Scientist: The target is an archaeal inosine-5'-monophosphate dehydrogenase: MNVEDFMTKDVIVIGADESLEEAARKLRKYRISGAPVVEDGNVIGVISEADLLKALEEKSISLNTLLPSPLDLIELPVRVKLNIDKITKEIKLLDKLKIKDIMTKSAITISPEEDISKAARLMRERGINRLPVVKDSKIVGIITRADLLKAF

The starting minibinder is: MSKEEKKRIKELYEFIEEVEELAERLARLDDEKLDYLIKFLRLLGFLVYFYARRGLKIDFEAARQTLRDVQIYLEMREEELAEEEGGDEDEN

All structures and outcomes here are model predictions, untested by experiment.

In binder helix 1, Glu20 forms a salt bridge with target Arg28. Will the target be bound less tightly after Glu20→Asp?

Colleague: No, more tightly, the model predicts. The salt bridge remains, and the shorter side chain may hold its charge in place with less flexibility. This candidate becomes the baseline.

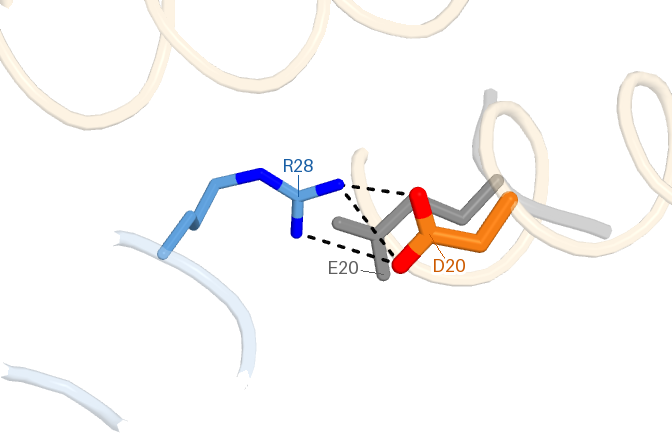
Glu20→Asp beside target Arg28, with the old side chain gray, the new one orange and the target residue blue. Each close-up shows one of several predicted models, with close polar atoms joined by dashes; the text follows the consensus of the predictions, so the two can differ.

Scientist: Binder Asp20 pairs with target Arg28, while Leu43 in helix 2 touches target Glu21 and Leu56. What is the impact of Asp20→Tyr + Leu43→Phe?

Colleague: Predicted binding strength falls sharply, so the baseline stays. Tyr20 hydrogen-bonds to Arg28, and Phe43 reaches target Leu20, Ala24, Leu56, Leu66 and Leu94. The lost charge pair, crowding by the phenyl ring, or both could be responsible.

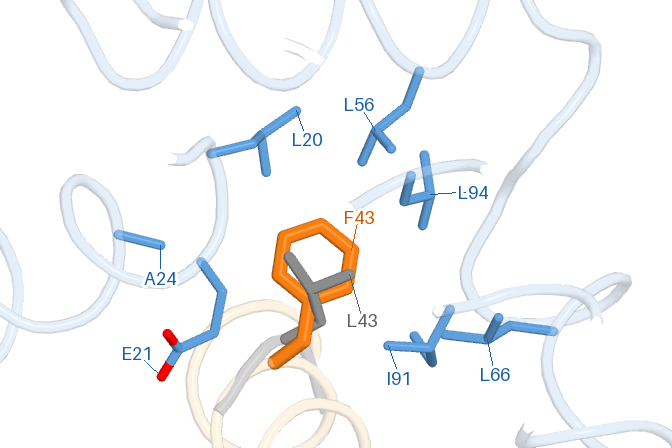
Leu43→Phe among target Leu20, Ala24, Leu56, Leu66 and Leu94.

Scientist: Binder Leu44, in helix 2, only grazes target Leu63 and Leu67. Would Leu44→Tyr improve on the baseline?

Colleague: No, it is a predicted setback. Tyrosine lies against target Leu63, Leu66 and Leu67, but binder Val48 and Ile58 lose Leu63, suggesting that the ring displaces its neighbors.

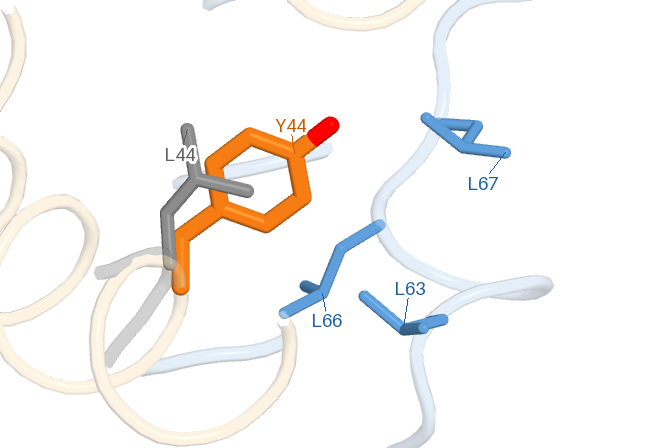
Leu44→Tyr with target Leu63, Leu66 and Leu67.

Scientist: Binder Lys39, in helix 2, touches target Glu21 and Ile91 and pairs with Asp95. Will Lys39→Arg loosen binding?

Colleague: No, predicted binding is about equally tight, and lysine stays. Arginine keeps those contacts and adds a salt bridge to Glu21, so either long, positive side chain seems adequate.

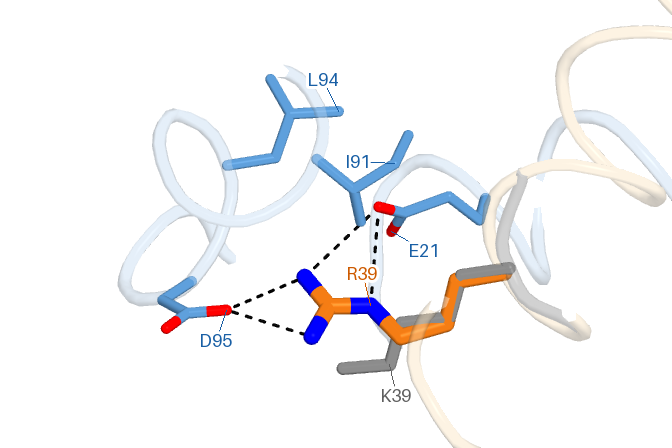
Lys39→Arg with target Glu21, Ile91 and Asp95.

Scientist: Binder Leu43 contacts target Glu21 and Leu56, and Ala62 in helix 3 rests on target Leu67. What does Leu43→Ile + Ala62→Gln do?

Colleague: Computed binding strength increases, and both changes join the baseline. Ile43 keeps its partners and adds target Leu94, while Gln62 just brushes target Leu67, Pro68 and Pro70. Isoleucine's branching may suit this leucine-rich patch, though either change could account for the gain.

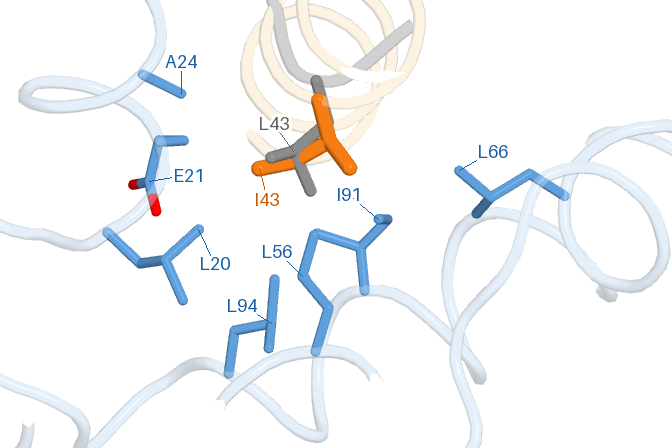
Leu43→Ile with target Glu21, Leu56 and Leu94.

Scientist: Binder Leu47, in helix 2, sits against target Leu56, Ser62 and Leu63, and binder Gln62 has those light loop contacts. Would Leu47→Ile + Gln62→Ala be an improvement?

Colleague: No, the model shows a setback. Ile47 loses target Ser62, Ala62 no longer reaches target Pro70, and binder Thr66 leaves target Leu67. Packing along this stretch probably loosens.

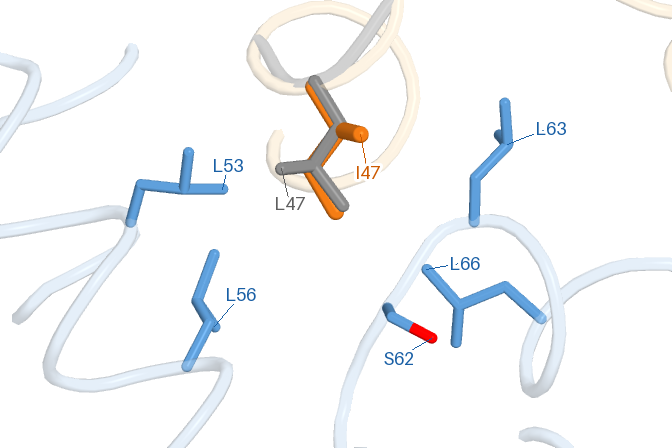
Leu47→Ile with target Leu56, Ser62 and Leu63.

Scientist: Binder Asp20 pairs with target Arg28, and Arg53 in helix 2 with target Glu49. Will the target be held less tightly after Asp20→Ser + Arg53→Glu?

Colleague: Yes, less tightly, by prediction. Ser20 finds no lasting partner, and Glu53 puts a negative charge near Glu49. That repulsion or the loss of the Arg28 pairing could explain it.

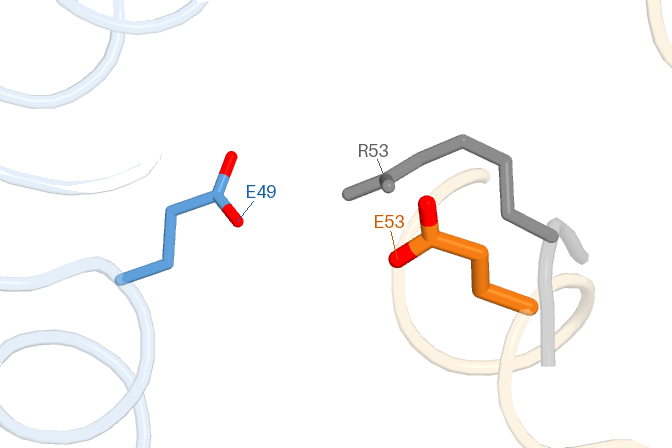
Arg53→Glu beside target Glu49.

Scientist: In binder helix 2, Leu37 touches target Ile84, and Phe46 nestles among target Ala24, Glu49, Leu52, Leu53 and Leu56. How does Leu37→Ile + Phe46→Leu affect binding?

Colleague: Its predicted strength drops steeply. Ile37 retains Ile84, but Leu46 contacts target Ala24, Arg25 and Arg28 and misses the leucines. The likelier cause is that leucine cannot fill the space the ring occupied.

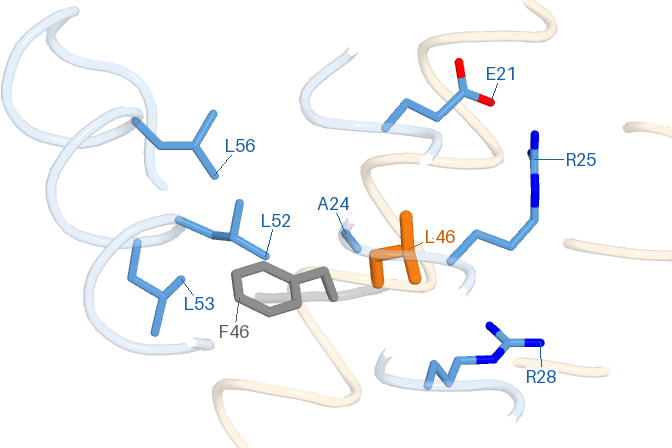
Phe46→Leu with target Ala24, Arg25, Arg28, Leu52, Leu53 and Leu56.

Scientist: Binder Ile16, in helix 1, leans on target Arg28. Asp69, in helix 3, pairs with target Arg79, touches Val80 and hydrogen-bonds to Asn83. Would Ile16→Phe + Asp69→Gln beat the baseline?

Colleague: Yes, it is a predicted improvement, and both changes are kept. Phe16 stays on Arg28. Gln69 gives up the salt bridge, retains the other contacts, and adds target Leu73 and a hydrogen bond to target Ile74's backbone. An amide can donate hydrogen bonds where a carboxylate cannot, and aromatic rings pack well on arginine, so both may help.

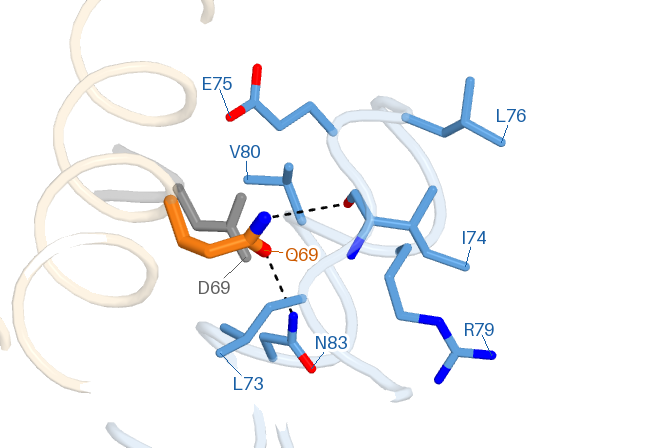
Asp69→Gln with target Leu73, Ile74, Arg79, Val80 and Asn83.

Scientist: Binder Phe46 occupies the patch around target Leu52, Leu53 and Leu56, while Phe50, a turn along, covers target Glu49 and Leu53. Will Phe46→Lys + Phe50→Ile weaken binding?

Colleague: Yes, it is predicted to be far weaker. The model cannot place this candidate reliably, so there are no contacts to read. Putting a charge into a hydrophobic patch while removing both rings is a plausible cause.

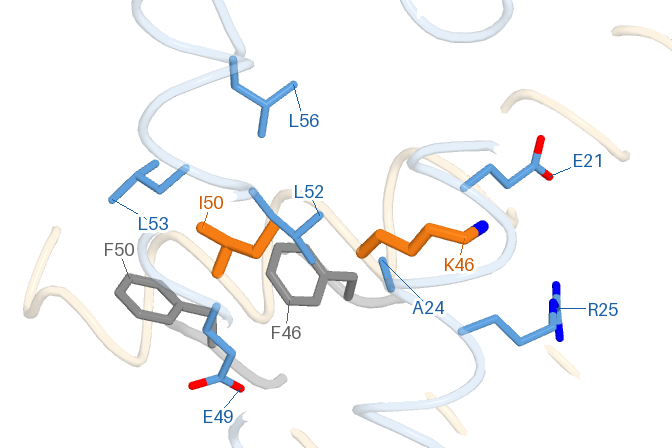
Phe46→Lys + Phe50→Ile with target Glu49, Leu52, Leu53 and Leu56.

Scientist: Binder Tyr13, in helix 1, touches target Arg31, and Phe40, in helix 2, meets target Leu66, Ile87 and Ile91. What is the effect of Tyr13→Phe + Phe40→Met?

Colleague: Modelled binding strength decreases. Both new residues keep the same partners, so their contacts don't explain it, though binder Leu44 and Thr66 both lose target Leu67.

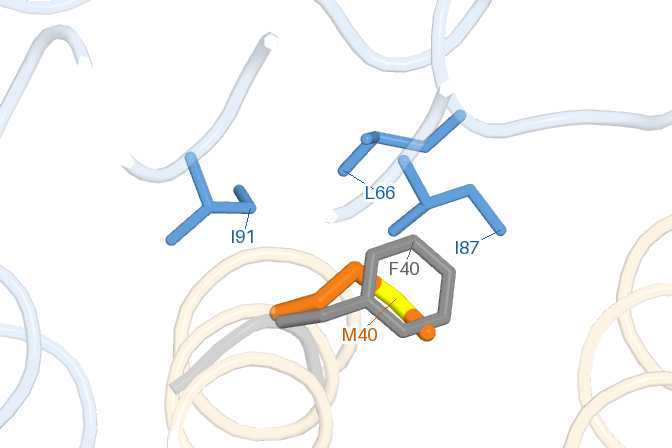
Phe40→Met with target Leu66, Ile87 and Ile91.

Scientist: Binder Arg53 has its salt bridge to target Glu49. Would switching to Arg53→Tyr give a better binder?

Colleague: No, it is a lateral move in the predictions, and arginine stays. Tyrosine makes no consistent target contact, which suggests that this salt bridge is dispensable.

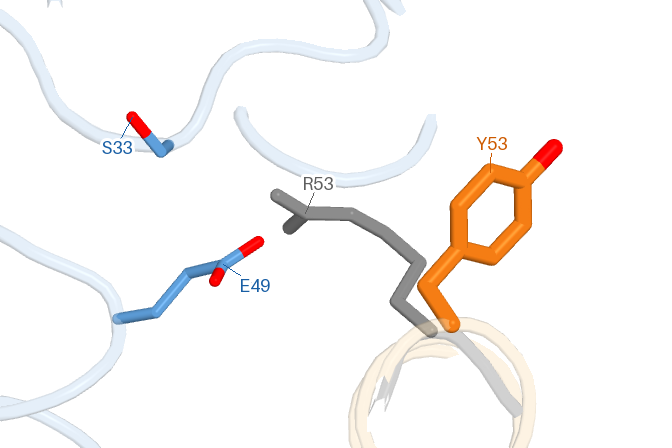
Arg53→Tyr with target Ser33 and Glu49.

Scientist: Binder Tyr13 rests on target Arg31, and Tyr51, in helix 2, on target Leu63. Will binding be looser after Tyr13→Asp + Tyr51→Ile?

Colleague: Yes, much looser, the model says. Asp13 forms a salt bridge with Arg31 and Ile51 still touches Leu63, but binder Tyr36 loses target Ile91 and binder Leu44 loses target Leu66. Perhaps one or both of the replaced rings help seat the binder.

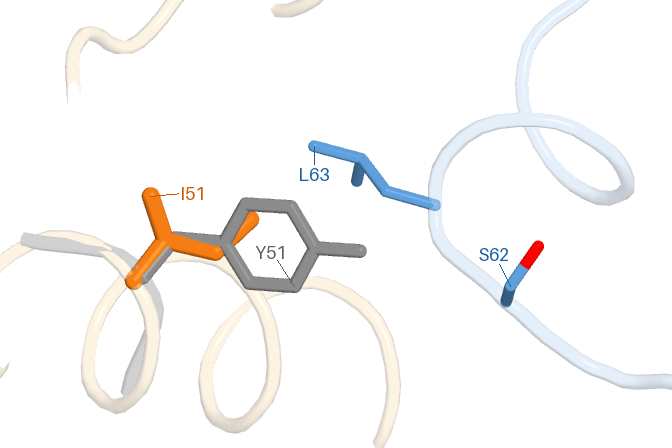
Tyr51→Ile with target Ser62 and Leu63.

Scientist: Binder Lys39 now bridges target Glu21 and Asp95 while touching Ile91, and Arg68, in helix 3, pairs with target Glu75. What impact does Lys39→His + Arg68→Lys have?

Colleague: Expected binding strength decreases greatly. His39 merely skims Ile91, and Lys68 has no stable partner. Histidine is short and mostly neutral, and losing the salt bridges at both sites probably contributes.

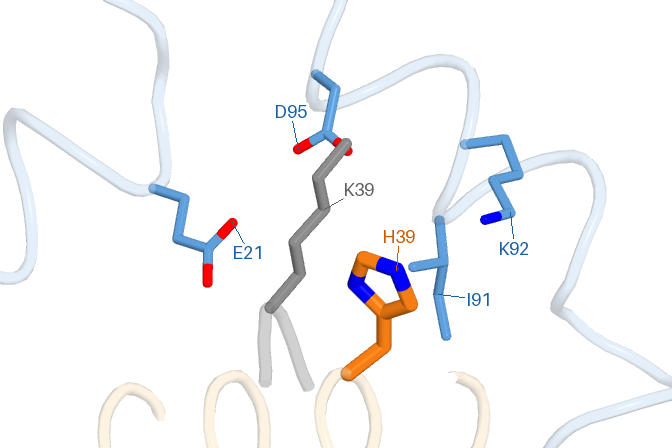
Lys39→His with target Glu21, Ile91 and Asp95.

Scientist: Binder Ile43 touches target Glu21, Leu56 and Leu94, and binder Gln69 hydrogen-bonds to target Asn83 and Ile74's backbone. Would Ile43→Leu + Gln69→Glu improve the baseline?

Colleague: No, it is a large predicted setback. Leu43 keeps Leu56 but trades Glu21 and Leu94 for target Leu66. Glu69 keeps Asn83 but loses the backbone bond, possibly because its side chain cannot donate one. Either change could be costly.

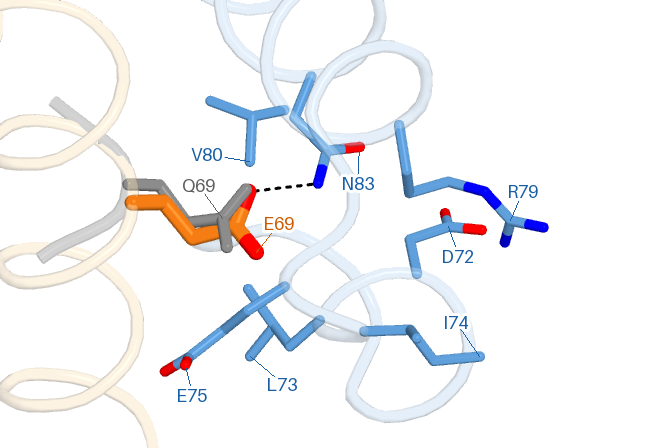
Gln69→Glu with target Leu73, Ile74, Val80 and Asn83.

Scientist: Binder Leu47 contacts target Leu56, Ser62 and Leu63, while Val70, in helix 3, hardly reaches target Ile84. Will the target be bound less tightly after Leu47→Val + Val70→Asn?

Colleague: Yes, far less tightly by prediction, and no dependable bound arrangement emerges. Valine may be too short for the target's leucines, or polar asparagine may unsettle helix 3, but that is conjecture.

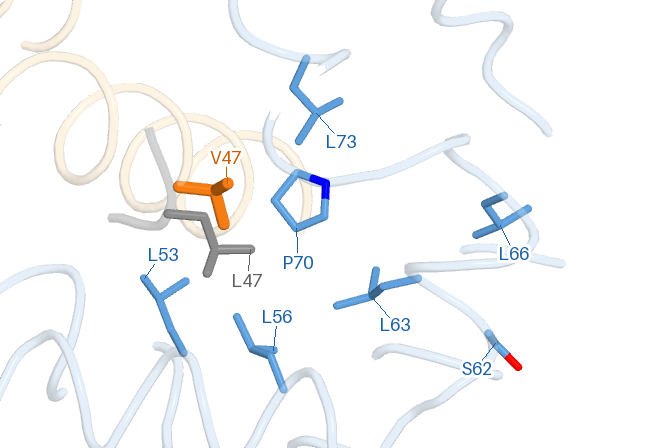
Leu47→Val with target Leu56, Ser62 and Leu63.

Scientist: Binder Val19, in helix 1, brushes target Arg28, and binder Ile43 meets target Glu21, Leu56 and Leu94. What does Val19→Pro + Ile43→Leu do to binding?

Colleague: Its computed strength decreases. Pro19 makes no steady contact, Leu43 rests only on target Leu66, and binder Tyr13 and Phe16 lose their target arginines. Proline may distort helix 1, though its effect cannot be separated from leucine's.

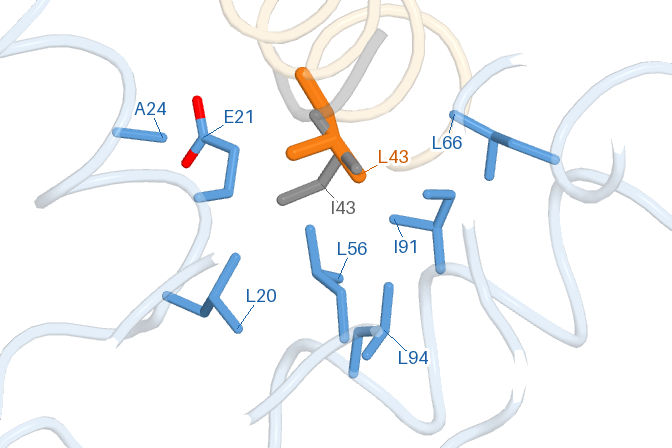
Ile43→Leu with target Glu21, Leu56, Leu66 and Leu94.

Scientist: Binder Tyr36, in helix 2, lies across target Thr88, Ile91 and Lys92 and hydrogen-bonds to Asp95. Would Tyr36→Leu be a step up?

Colleague: No, predicted binding is about level, so tyrosine stays. Leu36 keeps only Thr88 and Lys92, but new salt bridges may compensate, from binder Glu32 to target Lys92 and from binder Lys33 to target Asp85.

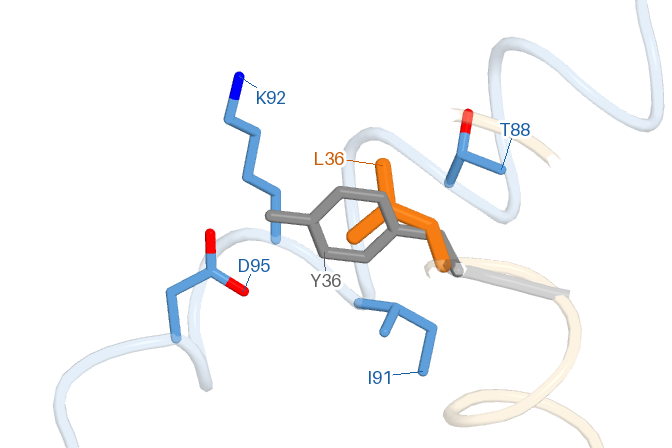
Tyr36→Leu with target Thr88, Ile91, Lys92 and Asp95.

Scientist: Which candidate is best overall?

Colleague: The one carrying Ile16→Phe + Glu20→Asp + Leu43→Ile + Ala62→Gln + Asp69→Gln. It is predicted to bind far better than the starting design, with a confidently modelled interface. Its sequence is: MSKEEKKRIKELYEFFEEVDELAERLARLDDEKLDYLIKFLRILGFLVYFYARRGLKIDFEQARQTLRQVQIYLEMREEELAEEEGGDEDEN

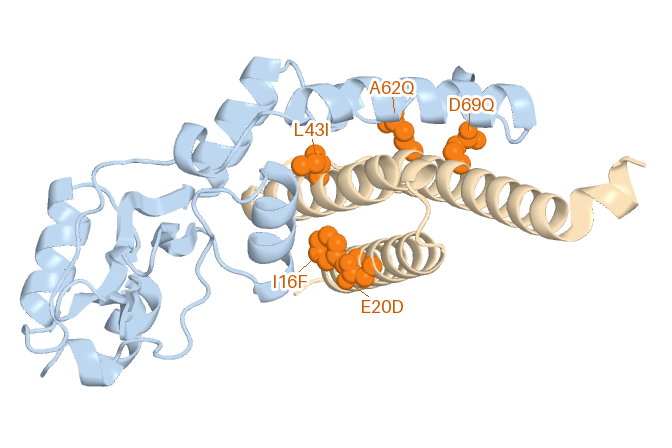
The final complex, with the target pale blue, the binder pale orange and side chains that differ from the start as orange spheres.

Scientist: What does this target want from a binder?

Colleague: The predictions favor a closely fitted hydrophobic face on binder helix 2, set against the target's leucines and isoleucines: aromatic rings at 40, 46, 50 and 51, isoleucine at 43, and leucine at 44 and 47.

Around that face, they favor aspartate at 20 for target Arg28, rings at 13 and 16 against target Arg31 and Arg28, and a long positive side chain at 39 between target Glu21 and Asp95. In helix 3, they favor arginine at 68 for target Glu75, and glutamines at 62 and 69 along the target's loop. Most of these preferences come from paired changes, so individual credit is uncertain.

Binder positions 36 and 53 tolerate some substitution. The predictions argue against tyrosine at 44, smaller or charged residues in the hydrophobic core, glutamate at 53 or 69, and proline within helix 1.